# Designing a nanobody against a DUF3775 domain-containing protein

The target is a DUF3775 domain-containing protein from Alphaproteobacteria.

Target sequence: MASLDIDPDKVCFVVARFRELEEEDLIEDPDAEEEDKPDLDHEEAFDELEDGEEELDPLREELTGFIEALPEDEQIEMVALAWLGRGDYDMEEWDDALEAAADQHNERTAGYLLGMPRLADFLEEGLVAFGLSCADFDENRI

Starting nanobody, numbered sequentially along its chain: QVQLVESGGGLVQVGGSLRLSCVVSGSIPRNNIIGWYRQAPGKRREMVADINSDGFTMYAGSVKGRFTISRDNAKKTSYLQMNNVKPEDTGVYYCRLLTTGDYWGQGTQVTVSS

Computed backbone of the complex, before any changes:
Amino acid sequence: MASLDIDPDKVCFVVARFRELEEEDLIEDPDAEEEDKPDLDHEEAFDELEDGEEELDPLREELTGFIEALPEDEQIEMVALAWLGRGDYDMEEWDDALEAAADQHNERTAGYLLGMPRLADFLEEGLVAFGLSCADFDENRI
Amino acid sequence: QVQLVESGGGLVQVGGSLRLSCVVSGSIPRNNIIGWYRQAPGKRREMVADINSDGFTMYAGSVKGRFTISRDNAKKTSYLQMNNVKPEDTGVYYCRLLTTGDYWGQGTQVTVSS
Repeated sequence: MASLDIDPDKVCFVVARFRELEEEDLIEDPDAEEEDKPDLDHEEAFDELEDGEEELDPLREELTGFIEALPEDEQIEMVALAWLGRGDYDMEEWDDALEAAADQHNERTAGYLLGMPRLADFLEEGLVAFGLSCADFDENRI
Repeated sequence: QVQLVESGGGLVQVGGSLRLSCVVSGSIPRNNIIGWYRQAPGKRREMVADINSDGFTMYAGSVKGRFTISRDNAKKTSYLQMNNVKPEDTGVYYCRLLTTGDYWGQGTQVTVSS
């Protein structure tokens, strides 16, 4: 029967850190308003692109490094778990999801995962399908 | 609000090619995934391919090497290039936009004939 080899605490680490990353985005702005509006006269977004601002987020760098350091089979499982949480596969199709993720796995897997909106929600939903949750993760230490 | 419109579906012969388009209207966050899904009669909807804003892609095993997903962020459009099509590729193809929300188009029919 289907089993999850990756330690759930590793998945929950990504969940927690990705939720922090999402909170940074929300606090910074109601988003599309800025990009949406001042395209003709305002160039601030354009100028900032040249400064390489995208690599300065230490939280994203931490997540990227964590995922890339996982064994290959655990990176594959994390992709499959996210797909399970997205509803692309169900539990009876877990082996199919693993096979599809393994067939495509490469050095870009972390970028694929971190570019998935709501990754934290999907990973948690995937854990729920295995009868697991991240509630105990917050209580692992006193 | 956000709307997705697929086009390009139709009849195609086995071994042929077809290109699907999905145009997204409305304001969308920079971090998003556009995906293509398909559903054959009597089967559940299955993922075909997806692509995030940075161009990272994933494909179902059944279409890898034959289909190519791409996107044009300036036009807010995704393309699914279907090559060497097979009868099992027949179905309704749906575009999906995943952001903080989850949006689906109405679908476009692809029928592969011999």

All structures and binding changes described here are computed predictions, not measurements.

## Round 1: S27L

What does leucine in place of a CDR1 serine do?

Result: S27L is predicted to leave the complex about as stable as before. Neither residue touches the target steadily, and the starting nanobody remains the working design.

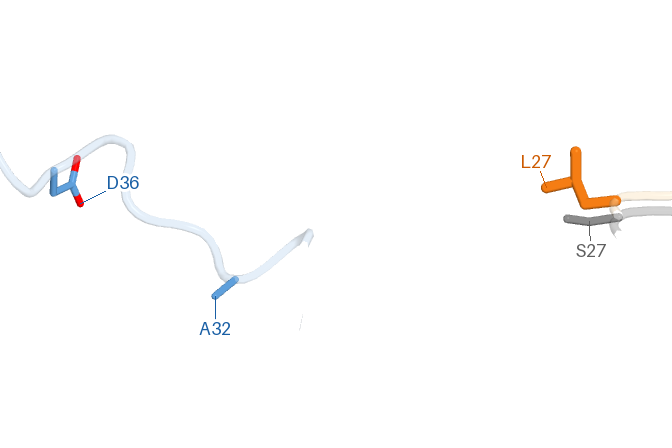
S27L with target A32 and D36, showing the old side chain in gray, the new one in orange and target residues in blue. Only one of the repeated predictions is pictured each time, with dashes for its possible hydrogen bonds; the text counts only contacts that most of the models share.

## Round 2: R30S

Does trading a CDR1 arginine for serine matter?

Result: Predicted stability hardly moves with R30S, so it is not kept. Neither side chain holds a target contact, although binder N31 and N52 lose their packing against target P117 and G115, respectively.

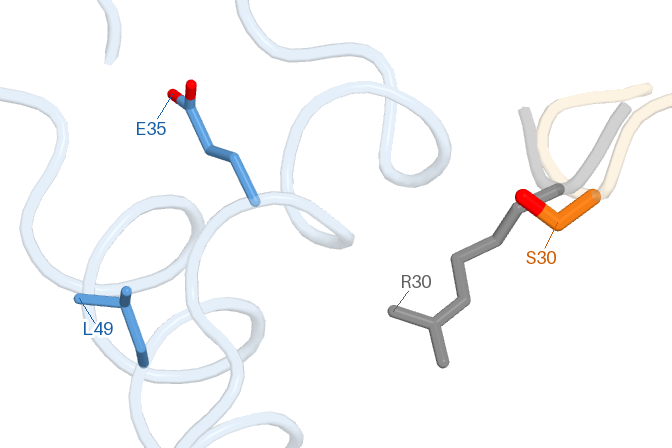
R30S with target E35 and L49.

## Round 3: R30H/G55A

What about histidine there, together with alanine in CDR2?

Result: R30H/G55A is predicted to be roughly neutral and is set aside. Binder G55 only grazes target R108, and neither new residue engages the target consistently.

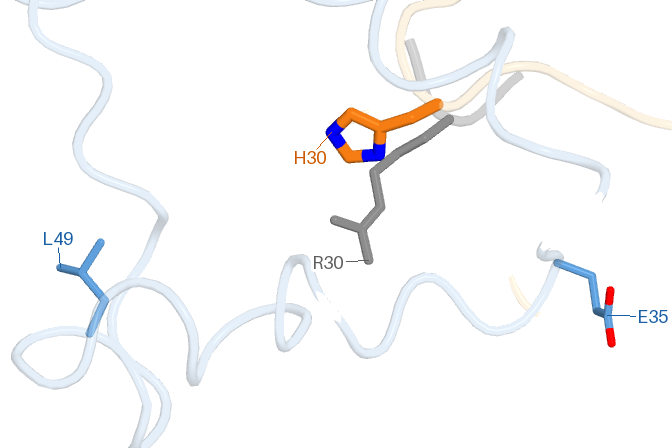
R30H with target E35 and L49.

## Round 4: M58N/D102Y

How do asparagine in CDR2 and tyrosine in CDR3 fare together?

Result: M58N/D102Y is predicted to destabilize the complex greatly and is dropped. Like methionine, binder N58 lies against target W83, Q104 and Y112, but a polar amide may suit this largely aromatic patch less well. Binder D102 only brushes target R118, whereas Y102 meets target F122 and hydrogen-bonds to the R86 backbone. The pose also shifts, and neither mutation can be blamed alone.

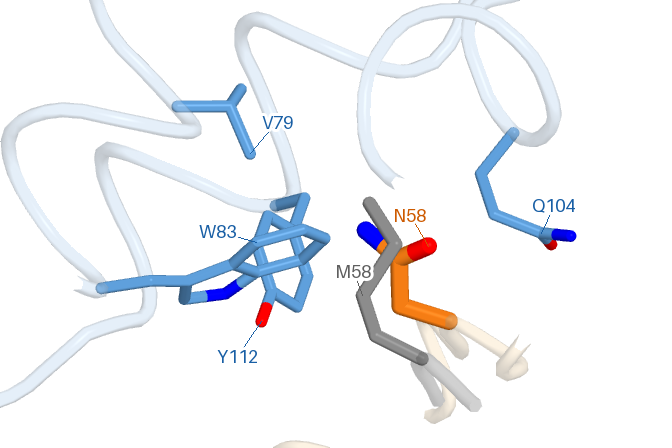
M58N with target V79, W83, Q104 and Y112.

## Round 5: Y59N

What happens when a CDR2 tyrosine becomes asparagine?

Result: Y59N makes little predicted difference and is not adopted. Both residues hydrogen-bond to target Q104 through their own backbone, which may explain why the ring is dispensable.

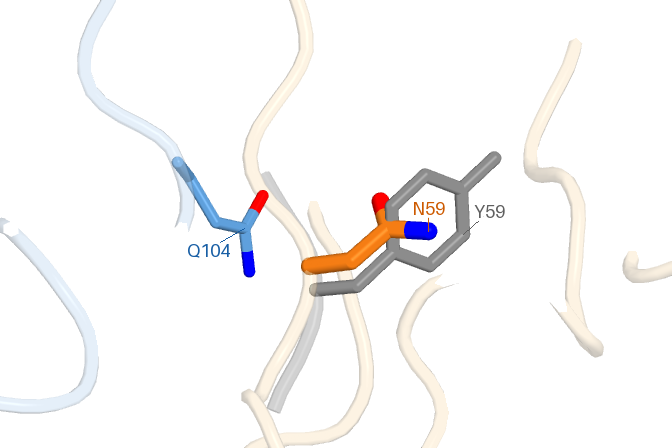
Y59N with target Q104.

## Round 6: D50I/F56S/L98Y

What follows from changing two CDR2 residues and one in CDR3?

Result: D50I/F56S/L98Y is predicted to destabilize the complex severely and is discarded. In the working design, binder D50 forms a salt bridge with target R86 and a hydrogen bond with Y112. Binder F56 rests on target R108, G111 and Y112, and binder L98 on target F122. The mutant cannot be placed reliably, so its contacts are unknown, though isoleucine cannot supply the polar bonds of D50.

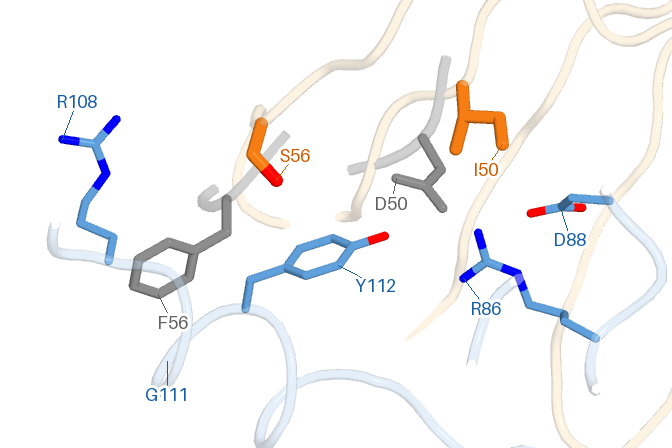
D50I/F56S with target R86, D88, R108, G111 and Y112.

## Round 7: L98I/G101Q

How does CDR3 respond to isoleucine and glutamine?

Result: L98I/G101Q is predicted to stabilize the complex, and this variant becomes the working design. Binder I98 keeps leucine's contact with target F122 and adds R86, while Q101, like glycine, only skims target R118. Nearby, R118 gains a hydrogen bond with the backbone of binder T99 and a salt bridge with binder D102. The loop may be seated better, with credit going to the pair.

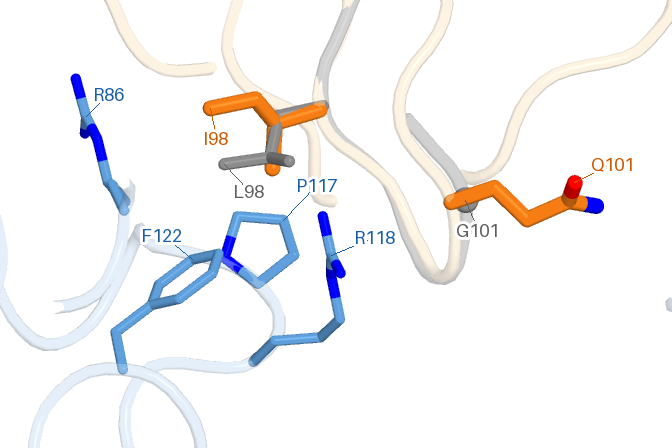
L98I/G101Q with target R86, P117, R118 and F122.

## Round 8: I98Y

What does an aromatic ring do at binder position 98?

Result: I98Y is predicted to destabilize the complex sharply, so isoleucine stays. Tyrosine still touches target R86 and F122 and adds a hydrogen bond to R86. Binder R96, however, loses its hydrogen bond to the R86 backbone, along with its close approach to that like charge. The ring may be too bulky for this spot.

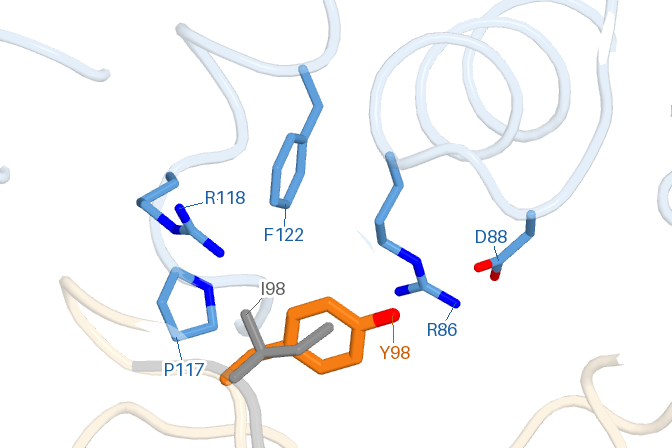
I98Y with target R86, D88, P117, R118 and F122.

## Round 9: D54N

Does the charge at CDR2 position 54 matter?

Result: D54N leaves predicted stability essentially level and is not kept. The aspartate's faint contact with target R60 disappears, while binder K64 gains a salt bridge to target D103.

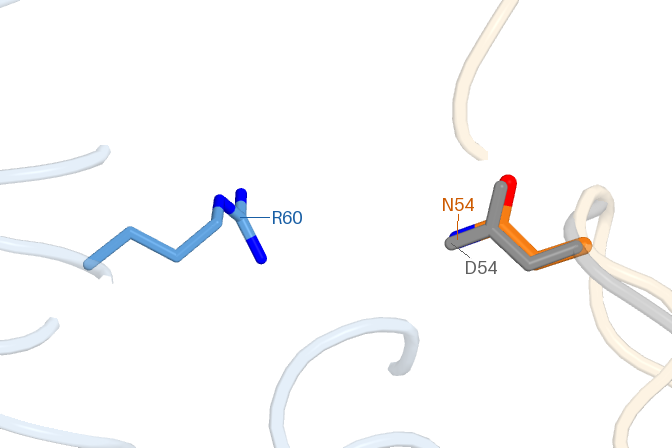
D54N with target R60.

## Round 10: F56D

What if aspartate replaces the CDR2 phenylalanine?

Result: F56D is predicted to stabilize the complex and joins the working design. Phenylalanine lies against target R108, G111 and Y112. Aspartate gives up G111, keeps Y112 and forms a salt bridge with R108, suggesting that this arginine prefers a polar partner able to reach it. Binder K64 also pairs with target D103.

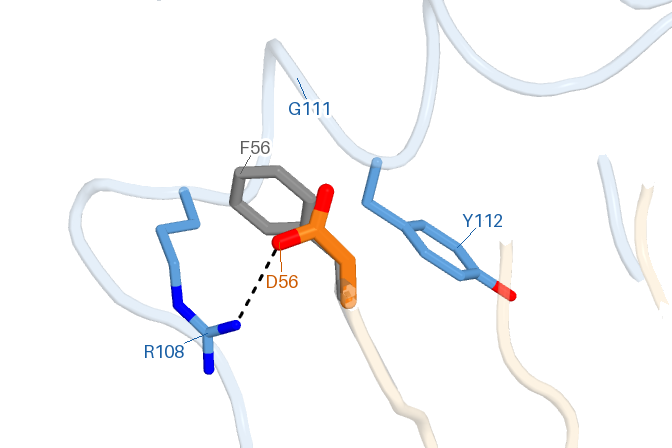
F56D with target R108, G111 and Y112.

## Round 11: R30S/I33M/T100R

How do two CDR1 mutations combine with an arginine in CDR3?

Result: Together, R30S/I33M/T100R are predicted to stabilize the complex, and all three are carried forward. Binder I33 touches target M116 and P117, whereas M33 touches Y112 and M116. Where binder T100 only grazes target R118, R100 lies against target L26 and forms a salt bridge with D29. Binder N52 also gains hydrogen bonds to the backbone of target G111 and Y112.

Binder S30 has no steady contact and is neutral alone in round 2, so the gain probably comes from one or both of the other mutations.

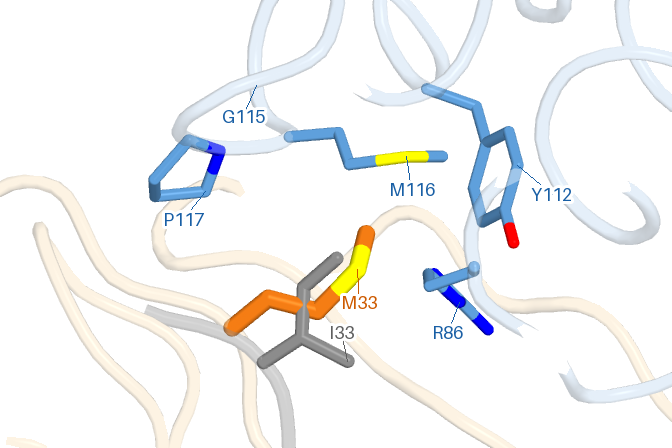
I33M with target R86, Y112, G115, M116 and P117.

## Round 12: S27L/D50E/T57S

What happens when S27L accompanies two conservative CDR2 mutations?

Result: S27L/D50E/T57S is predicted to destabilize the complex greatly, and the working design stands. Binder E50 keeps aspartate's bonds to target R86 and Y112, but no longer packs against Y112 and sits near the negative charge of target D88. Binder L27 now reaches target A45, position 57 stays marginal, and binder I98 loses target F122. Repulsion from the longer acid is a plausible cause, though it is not tested alone.

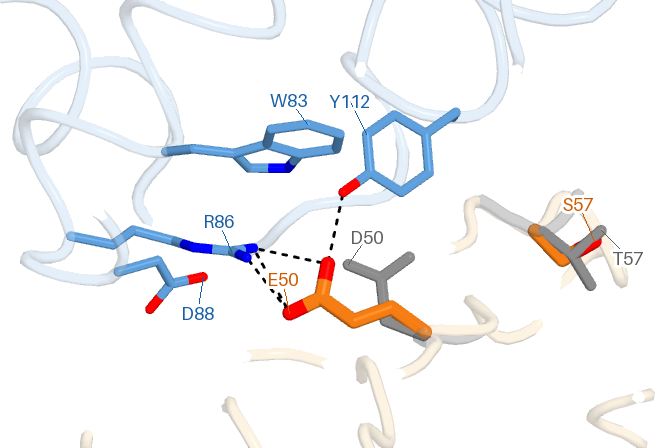
D50E/T57S with target W83, R86, D88 and Y112, the old binder overlaid on the new pose.

## Round 13: D56N

How does an amide compare with the acid at binder position 56?

Result: D56N is predicted to neither stabilize nor destabilize the complex appreciably, so aspartate stays. In a shifted pose, asparagine replaces the salt bridge with hydrogen bonds to target R108 and the G111 backbone. Polar pairing therefore seems sufficient here, even without a charge.

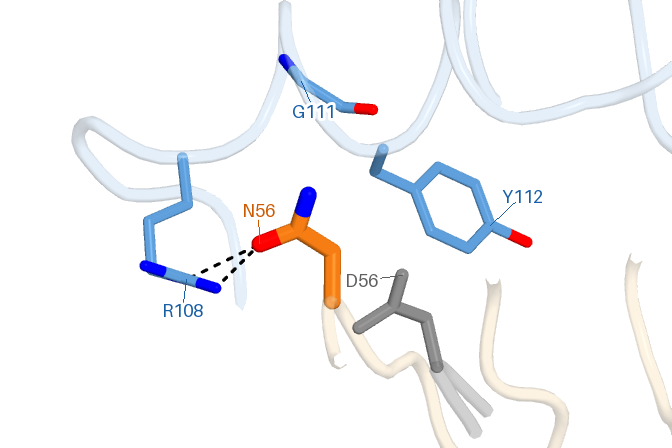
D56N with target R108, G111 and Y112.

## Round 14: M58D

What does an acid do in place of the CDR2 methionine?

Result: M58D is predicted to destabilize the complex and is rejected. Both residues touch target W83, Q104 and Y112, so the likely cost lies in pressing a charge against aromatic rings. A preference for a hydrophobic side chain would also fit round 4.

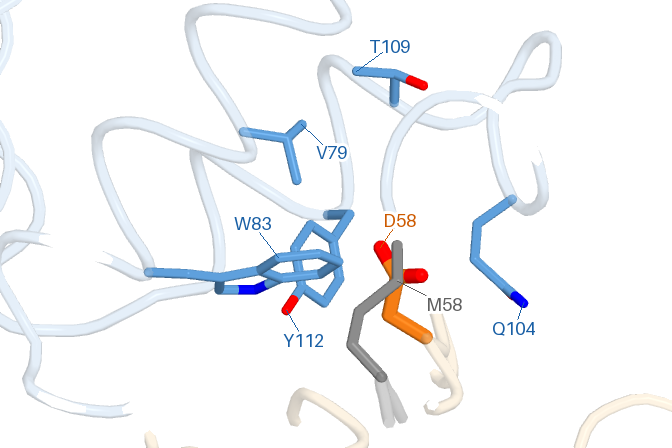
M58D with target V79, W83, Q104, T109 and Y112.

## Round 15: N52G/Y59R/R100H

What is the net effect of glycine and arginine in CDR2 with histidine in CDR3?

Result: N52G/Y59R/R100H leaves predicted stability about unchanged and is not adopted. Binder G52 loses asparagine's contacts with target G111, Y112 and G115, and binder H100 loses arginine's with target L26 and D29. Binder R59 adds a salt bridge to target D103, which may offset those losses.

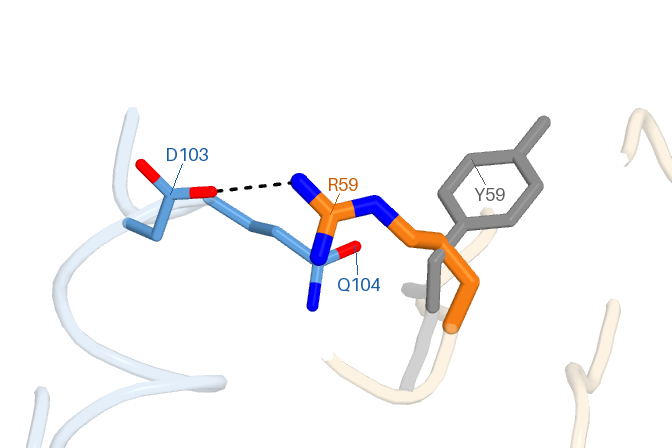
Y59R with target D103 and Q104.

## The final design: R30S/I33M/F56D/L98I/T100R/G101Q

The best design combines rounds 7, 10 and 11, and is predicted to form a far more stable complex than the starting nanobody.

Final sequence: QVQLVESGGGLVQVGGSLRLSCVVSGSIPSNNMIGWYRQAPGKRREMVADINSDGDTMYAGSVKGRFTISRDNAKKTSYLQMNNVKPEDTGVYYCRLITRQDYWGQGTQVTVSS

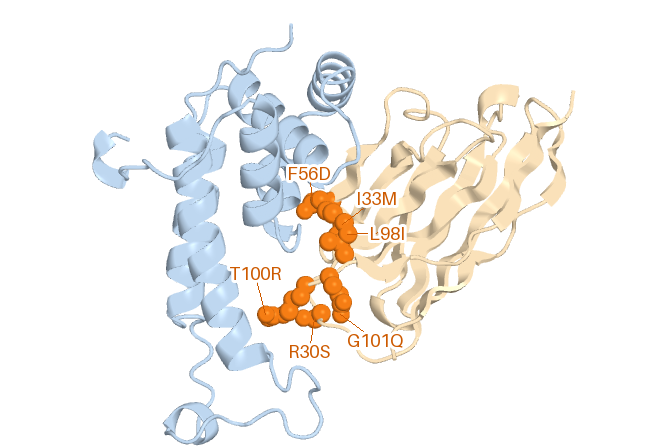
The whole final complex, with the target in pale blue, the binder in pale orange and side chains that differ from the start as orange spheres.

## What this target wants from a binder

The predictions favor hydrophobic side chains of moderate size at two binder positions: methionine at 58 against target W83 and Y112, and isoleucine at 98 against target R86, P117 and F122. In CDR2, they also favor aspartate or asparagine at 56 facing target R108, and probably the short aspartate at 50 facing target R86 and Y112.

Binder M33, against target Y112 and M116, and binder R100, paired with target D29, are favored in combination. Further modelled salt bridges join binder R44, K64, R96 and D102 to target E93, D103, D88 and R118, respectively, though none of these binder residues is mutated alone.

The predictions argue against tyrosine at binder position 98 and aspartate at 58, and less certainly against asparagine at 58 or replacing D50. The single mutations tried at 27, 30, 54 and 59 make little predicted difference.